# Nanobody designs against a Sulfolobaceae selenoprotein

Target, a selenoprotein from Sulfolobaceae: MHSVKIVYCRPCGYLDRAINLARDILAYFENVEVTLEQGKNGIFDVYLNGELIFSRYQEKRFPEHEEILKQIGKKVIIS

Starting nanobody, numbered sequentially like the target: QVQLQESGGGLVQAGGSLRLSCAASGNTSKIYAMGWYRQAPGKEREFVAGIINEIINYADSVKGRFTISRDNAKNTVYLQMNSLKPEDTAVYYCAARLRYSPPAYWGQGTQVTVSS

Predicted complex (target, then binder):
């Protein structure tokens, strides 16, 4: 079982973005769980098995779903 | 149950090409992911390429040289390996995951040897 955590700024209105990303992850992978964690201050971070794989702070944008699905897929396709 | 059979391995000179095939049989309608791993002597098995639903992934070491494809009518995936290097020498394993079936299924492997 692999885990994804999405930390999102609740007061910023990022909930729908976090939910939509989580929905795509769960639709593509049968062996992944997704956790949504509320944050603040403009955060939108994605972790895979505890490792940060995307940060809005670093990239200065929101993630495209395909780039996240590709990163997850490298770890979970067969394991 | 699903059975996987690899073919297409062999001996090839550096810079050459090989095409691996993996034929799936059994209850193949539930397969949602198929891919290739490889293992060189004394090393851990490593991911090479895979298809999950419609998303294709490659290991960085093979991007631009290897192409994975699928023929759903034949329940077969292919790995086209171009510009082969001696470091590509390994046993190549096909693997598959079925929906709602936790363990992955593995083939027996096919040897690829790249000589300089």
């Amino acid at each position: 079982m692999h885990s994804v955590k999405i930390v999102y700024c609740r007061p910023c209105g990022y909930l729908d973005r976090a939910i939509n990303l989580a929905r795509d992850i769960l639709a593509y992978f049968e062996n992944v769980e997704v956790t949504l964690e509320q944050g603040k201050n403009g955060i939108f971070d994605v972790y895979l098995n505890g490792e940060l794989i995307f940060s809005r702070y670093q990239e200065k944008r929101f993630p495209e779903h395909e780039e996240i699905l590709k990163q997850i897929g490298k770890k979970v396709i067969i394991s | 149950q699903v059975q996987l059979q690899e073919s297409g391995g062999g001996l090839v000179q550096a810079g050459g090409s090989l095409r691996l095939s993996c034929a799936a049989s059994g209850n193949t309608s539930k397969i949602y992911a198929m891919g290739w791993y490889r293992q060189a002597p004394g090393k851990e098995r490593e991911f090479v390429a895979g298809i999950i639903n419609e998303i294709i992934n490659y290991a960085d070491s093979v991007k631009g040289r290897f192409t994975i494809s699928r023929d759903n009518a034949k329940n077969t995936v292919y790995l086209q390996m171009n510009s082969l290097k001696p470091e590509d020498t390994a046993v190549y394993y096909c693997a598959a995951r079925l929906r709602y079936s936790p363990p992955a299924y593995w083939g027996q492997g096919t040897q690829v040897t790249v000589s300089s």

Every structure and binding effect described here is a computed prediction, not a measurement.

## I55L/A104M

The first parent is the starting nanobody, which has no reliable pose, so binder Ile55 (CDR2) and Ala104 (CDR3) have no assignable contacts. With leucine and methionine there, predicted affinity decreases. The pose remains uncertain, leaving the cause unclear.

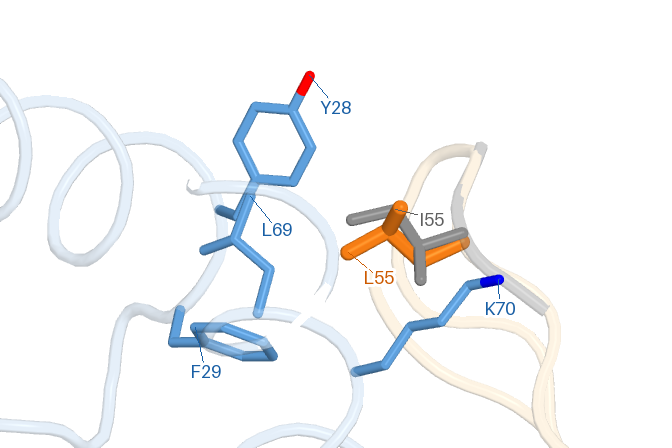
I55L near target Tyr28, Phe29, Leu69 and Lys70, with the old side chain gray, the new one orange and target residues blue. Only one of the repeated predictions is pictured each time, with dashes for its possible hydrogen bonds; the description keeps to bonds found in a majority of the models.

## I55K/N57E

Two uncharged CDR2 residues, neither with known partners, take on opposite charges. Computed binding goes down, and again no dependable pose emerges.

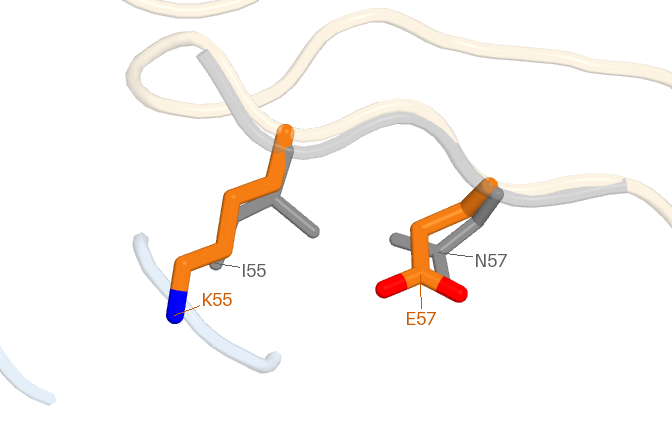
I55K/N57E, with the old binder overlaid on the new pose and no target residue close enough to draw.

## A33K/G35K

Lysines replace two small CDR1 residues whose contacts are unknown. The pair is expected to hurt binding. The pose is still unsettled, though long, charged side chains may fit poorly in these small sites.

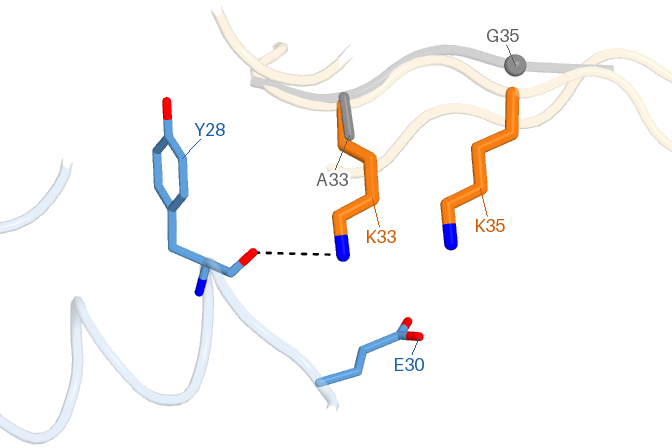
A33K/G35K near target Tyr28 and Glu30, with the old binder overlaid on the new pose.

## G50S/I52A

In CDR2, still without defined contacts, Gly50 gains a hydroxyl-bearing side chain and Ile52 shrinks. Predicted affinity is about the same, and the parent stays. Ala52 rests against target Phe29 and Ser50 grazes target Gly73 and Ile77, apparently too little to help.

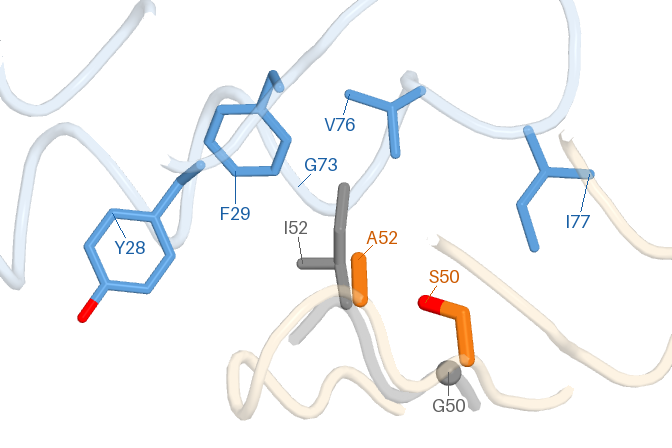
G50S/I52A beside target Tyr28, Phe29, Gly73, Val76 and Ile77.

## I55K/R99F

This design adds a positive charge to CDR2 and trades one in CDR3 for an aromatic ring, at positions with no established partners. Predicted affinity is lower, with no trustworthy pose to explain why.

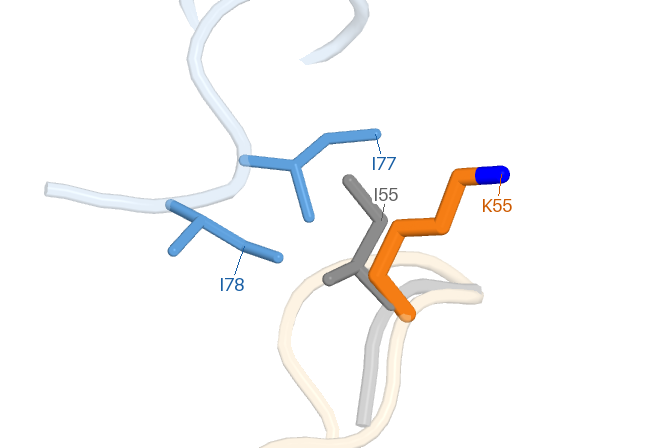
I55K near target Ile77 and Ile78, with the old binder overlaid on the new pose.

## N53L/N57D

Two CDR2 asparagines with undetermined contacts become hydrophobic and acidic, respectively. Computed binding goes down. The nanobody still cannot be placed reliably, so the cause is unknown.

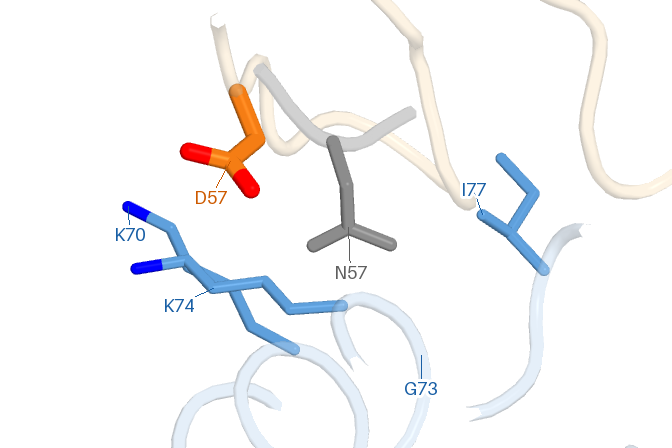
N57D near target Lys70, Gly73, Lys74 and Ile77.

## N53Q/N57S

The same asparagines stay polar and neutral, one growing longer and the other shorter. Predicted affinity increases, and this design becomes the parent.

A defined pose appears. Binder Gln53 lies against target Tyr28 and hydrogen-bonds to its backbone, while Ser57 bonds to the backbone of target Lys70 and packs against Lys74. Together they probably anchor CDR2 to two helices, though their separate contributions are unknown.

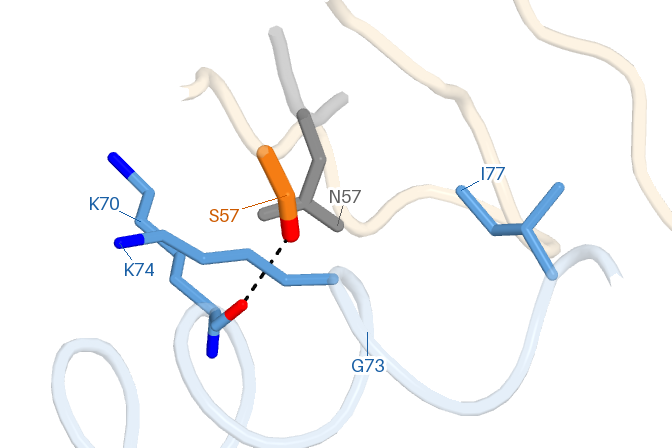
N57S beside target Lys70, Gly73, Lys74 and Ile77.

## I52V/S57R

Binder Ile52, which touches target Phe29, Val76 and Ile77, loses a carbon. Ser57, against target Lys70 and Lys74, becomes arginine. Predicted affinity decreases sharply and the defined pose is lost. A bulky positive residue between two lysines is a plausible cause, but this design does not isolate it.

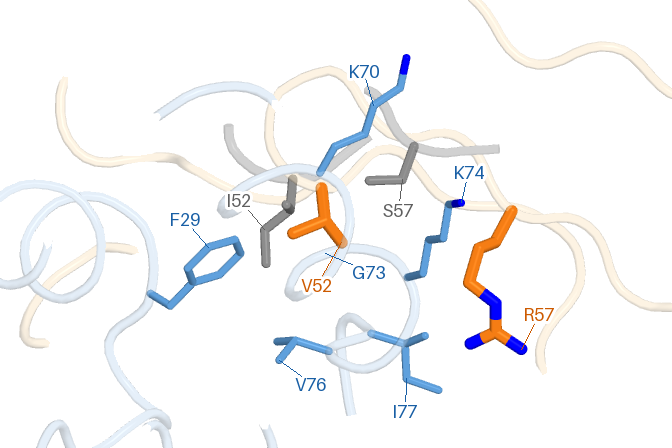
I52V/S57R among target Phe29, Lys70, Gly73, Lys74, Val76 and Ile77.

## E54D/R99H

Binder Glu54 in CDR2 has no consistent partner, while Arg99 in CDR3 forms a salt bridge with target Glu30. With aspartate and histidine in their places, predicted affinity is higher, and both are carried forward.

Asp54 hydrogen-bonds to target Tyr28, and His99 both bonds to and packs against Glu30. Binder Arg97 gains backbone partners at target Ile78 and Ser79, and binder Lys63 no longer sits near the like-charged target Lys74. The shorter side chains may allow a closer fit that outweighs the lost salt bridge.

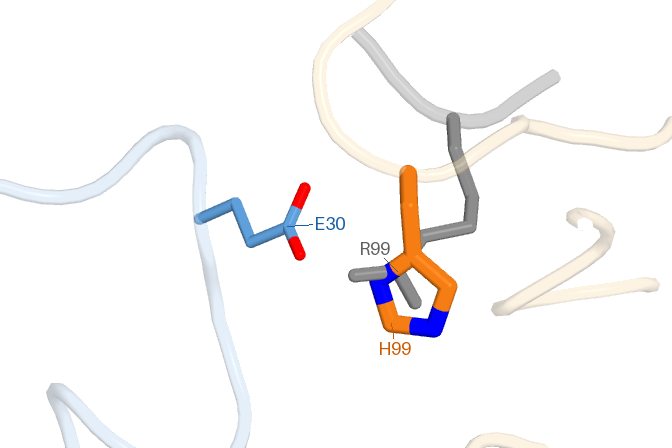
R99H beside target Glu30.

## I55K/Y58N

Binder Ile55 nestles against target Tyr28, Leu69 and Lys70, whereas Tyr58 only brushes Lys74. Substituting lysine and asparagine is expected to hurt badly. The pose becomes unreliable, perhaps because Lys55 puts a charge on a largely nonpolar patch beside another lysine, although Y58N may contribute.

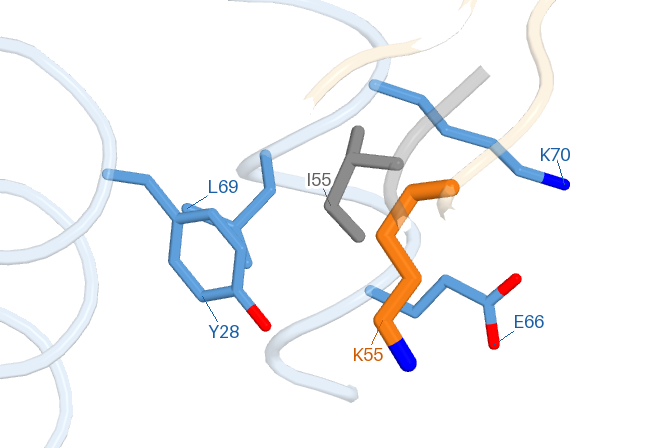
I55K near target Tyr28, Glu66, Leu69 and Lys70.

## S57G

This change removes the side chain of binder Ser57, which bonds to the backbone of target Lys70 and touches Gly73 and Lys74. Computed binding goes down steeply, and no reliable pose remains. Glycine has no hydroxyl and adds flexibility, so serine probably serves as a compact anchor on this helix.

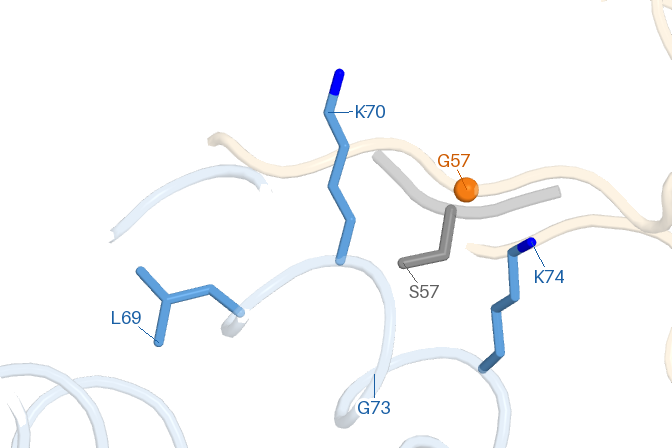
S57G beside target Leu69, Lys70, Gly73 and Lys74.

## I52F/I55L

Binder Ile52, against target Phe29 and Ile77, becomes aromatic. Ile55, against target Tyr28, Leu69 and Lys70, changes its branching. Predicted affinity decreases.

Phe52 adds target Gly73 to its partners, and Leu55 trades Lys70 for Glu66. Binder Ala33 reaches target Ile77, but Phe47 loses it, and binder Tyr32 stops packing on target Glu30. The new shapes may push the surfaces out of alignment.

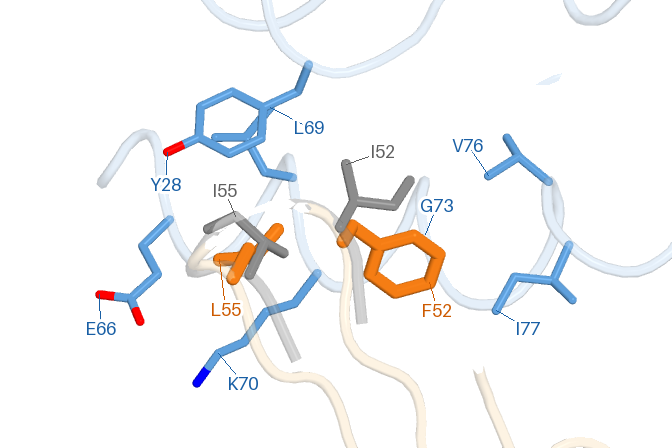
I52F/I55L among target Tyr28, Glu66, Leu69, Lys70, Gly73, Val76 and Ile77.

## R97A/A104G

In CDR3, Arg97 hydrogen-bonds to the backbone of target Ile77, Ile78 and Ser79, and both it and Ala104 touch Ile78. Trimming them to alanine and glycine leaves predicted affinity far lower, without a dependable pose. The pair likely releases the target's C-terminal tail, since alanine cannot replace arginine's hydrogen bonds.

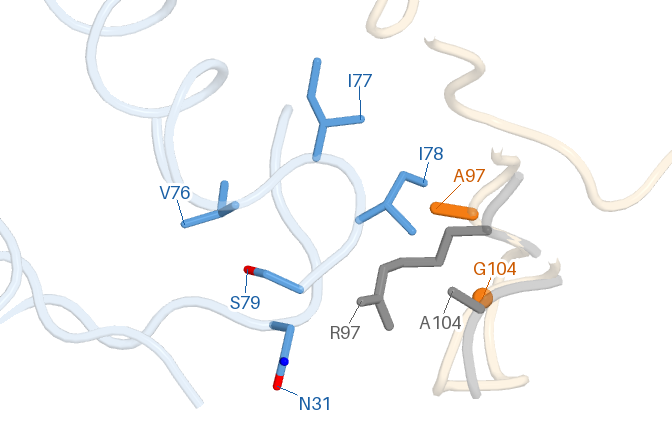
R97A/A104G near target Asn31, Val76, Ile77, Ile78 and Ser79.

## I52W

Tryptophan replaces binder Ile52 against target Phe29 and Ile77. Predicted affinity decreases greatly, and the pose is no longer defined. The double ring is probably too large for the space.

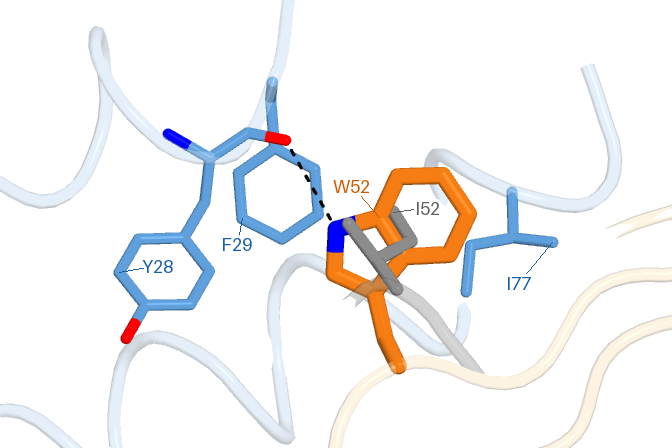
I52W beside target Tyr28, Phe29 and Ile77.

## I52V

The same isoleucine, touching target Phe29 and Ile77, is shortened to valine. Computed binding goes up, making this the parent.

Val52 keeps both partners and adds target Val76. Binder Ser57 now packs on target Lys70, and Arg97 shifts a backbone bond from target Ile78 to Val76. Binder Phe47 and Ala95 lose contact with the target's tail, and binder Lys63 again approaches target Lys74. A smaller branched residue may let CDR2 sit closer. The result also points to arginine as the problem in I52V/S57R, although that design had a different parent.

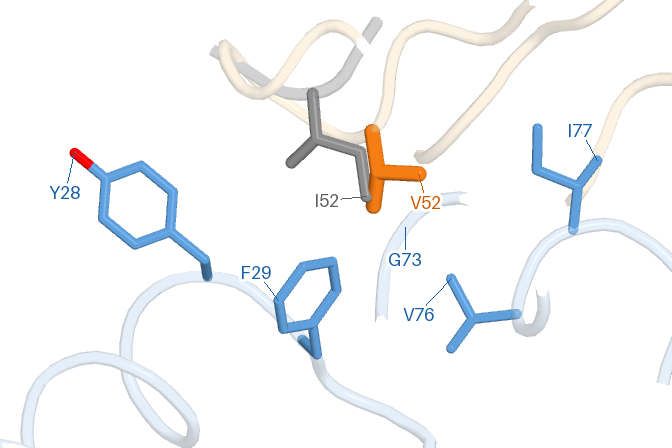
I52V among target Tyr28, Phe29, Gly73, Val76 and Ile77.

## I56Q/Y100I

Binder Ile56 in CDR2 only skims target Lys70, as Tyr100 in CDR3 does target Glu30. Changing them to glutamine and isoleucine is expected to help, and both are kept.

Each now hydrogen-bonds to that same partner through its own backbone, suggesting that the gain comes from loop positioning. Binder Tyr32 adds packing on target Asn31, Ser57 on Gly73, and Asp54 bonds to Tyr28. Meanwhile, binder Val52 leaves target Val76 and Ile77, and Gln53 loses its bond to the Tyr28 backbone.

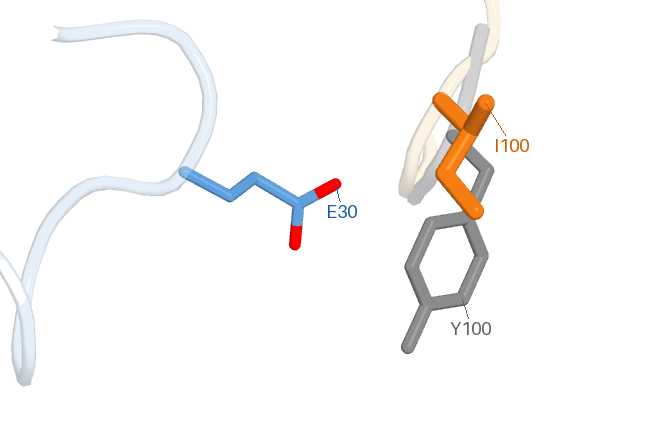
Y100I beside target Glu30.

## I55L/I100G

Leucine replaces binder Ile55 against target Tyr28, Leu69 and Lys70, and glycine replaces Ile100, whose backbone bonds to target Glu30. Predicted affinity is lower.

Both positions keep their contacts, and Leu55 adds target Phe29. However, binder Tyr32 loses its packing on target Phe29 and Asn31 and its bond to the Glu30 backbone. A looser CDR3 or a shifted CDR2 could be responsible.

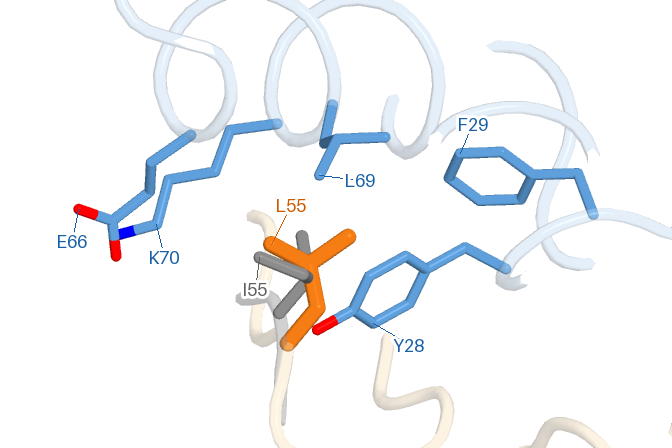
I55L among target Tyr28, Phe29, Glu66, Leu69 and Lys70.

## The resulting design

The best design carries I52V/N53Q/E54D/I56Q/N57S/R99H/Y100I. Its predicted affinity is far higher than the starting nanobody's, and its interface is modelled with confidence.

Final sequence: QVQLQESGGGLVQAGGSLRLSCAASGNTSKIYAMGWYRQAPGKEREFVAGIVQDIQSYADSVKGRFTISRDNAKNTVYLQMNSLKPEDTAVYYCAARLHISPPAYWGQGTQVTVSS

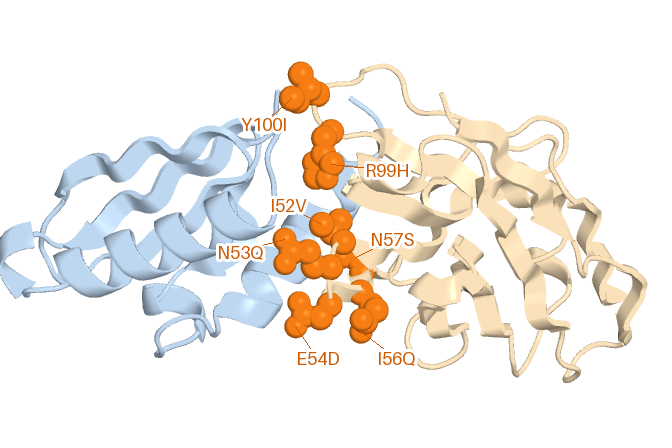
The final complex, with the target pale blue, the binder pale orange and side chains that differ from the start as orange spheres.

## What the predictions favor

In CDR2, the predictions favor a compact, branched hydrophobic residue at 52 against target Phe29, with valine ahead of isoleucine. Ile55 covers target Tyr28, Leu69 and Lys70, and small, polar Ser57 bonds to the Lys70 backbone. Around them, polar Gln53, Asp54 and Gln56 bond to the target's Ala27 backbone, Tyr28 and Lys70, respectively.

The target's Phe29–Asn31 loop is held by binder Tyr32, His99 and the backbone of Ile100. Its C-terminal tail suits the long hydrogen-bond donor Arg97, with nonpolar packing from binder Tyr37, Ala104 and Trp106. Framework Phe47 and Asp60 meet target Lys74 through packing and a salt bridge.

The clearest changes to avoid are tryptophan at binder position 52 and glycine at 57, each tested alone. Phenylalanine at 52, lysine or leucine at 55, charged residues at 57, alanine at 97 and glycine at 100 or 104 also appear only in designs with lower predicted affinity, though always alongside another change.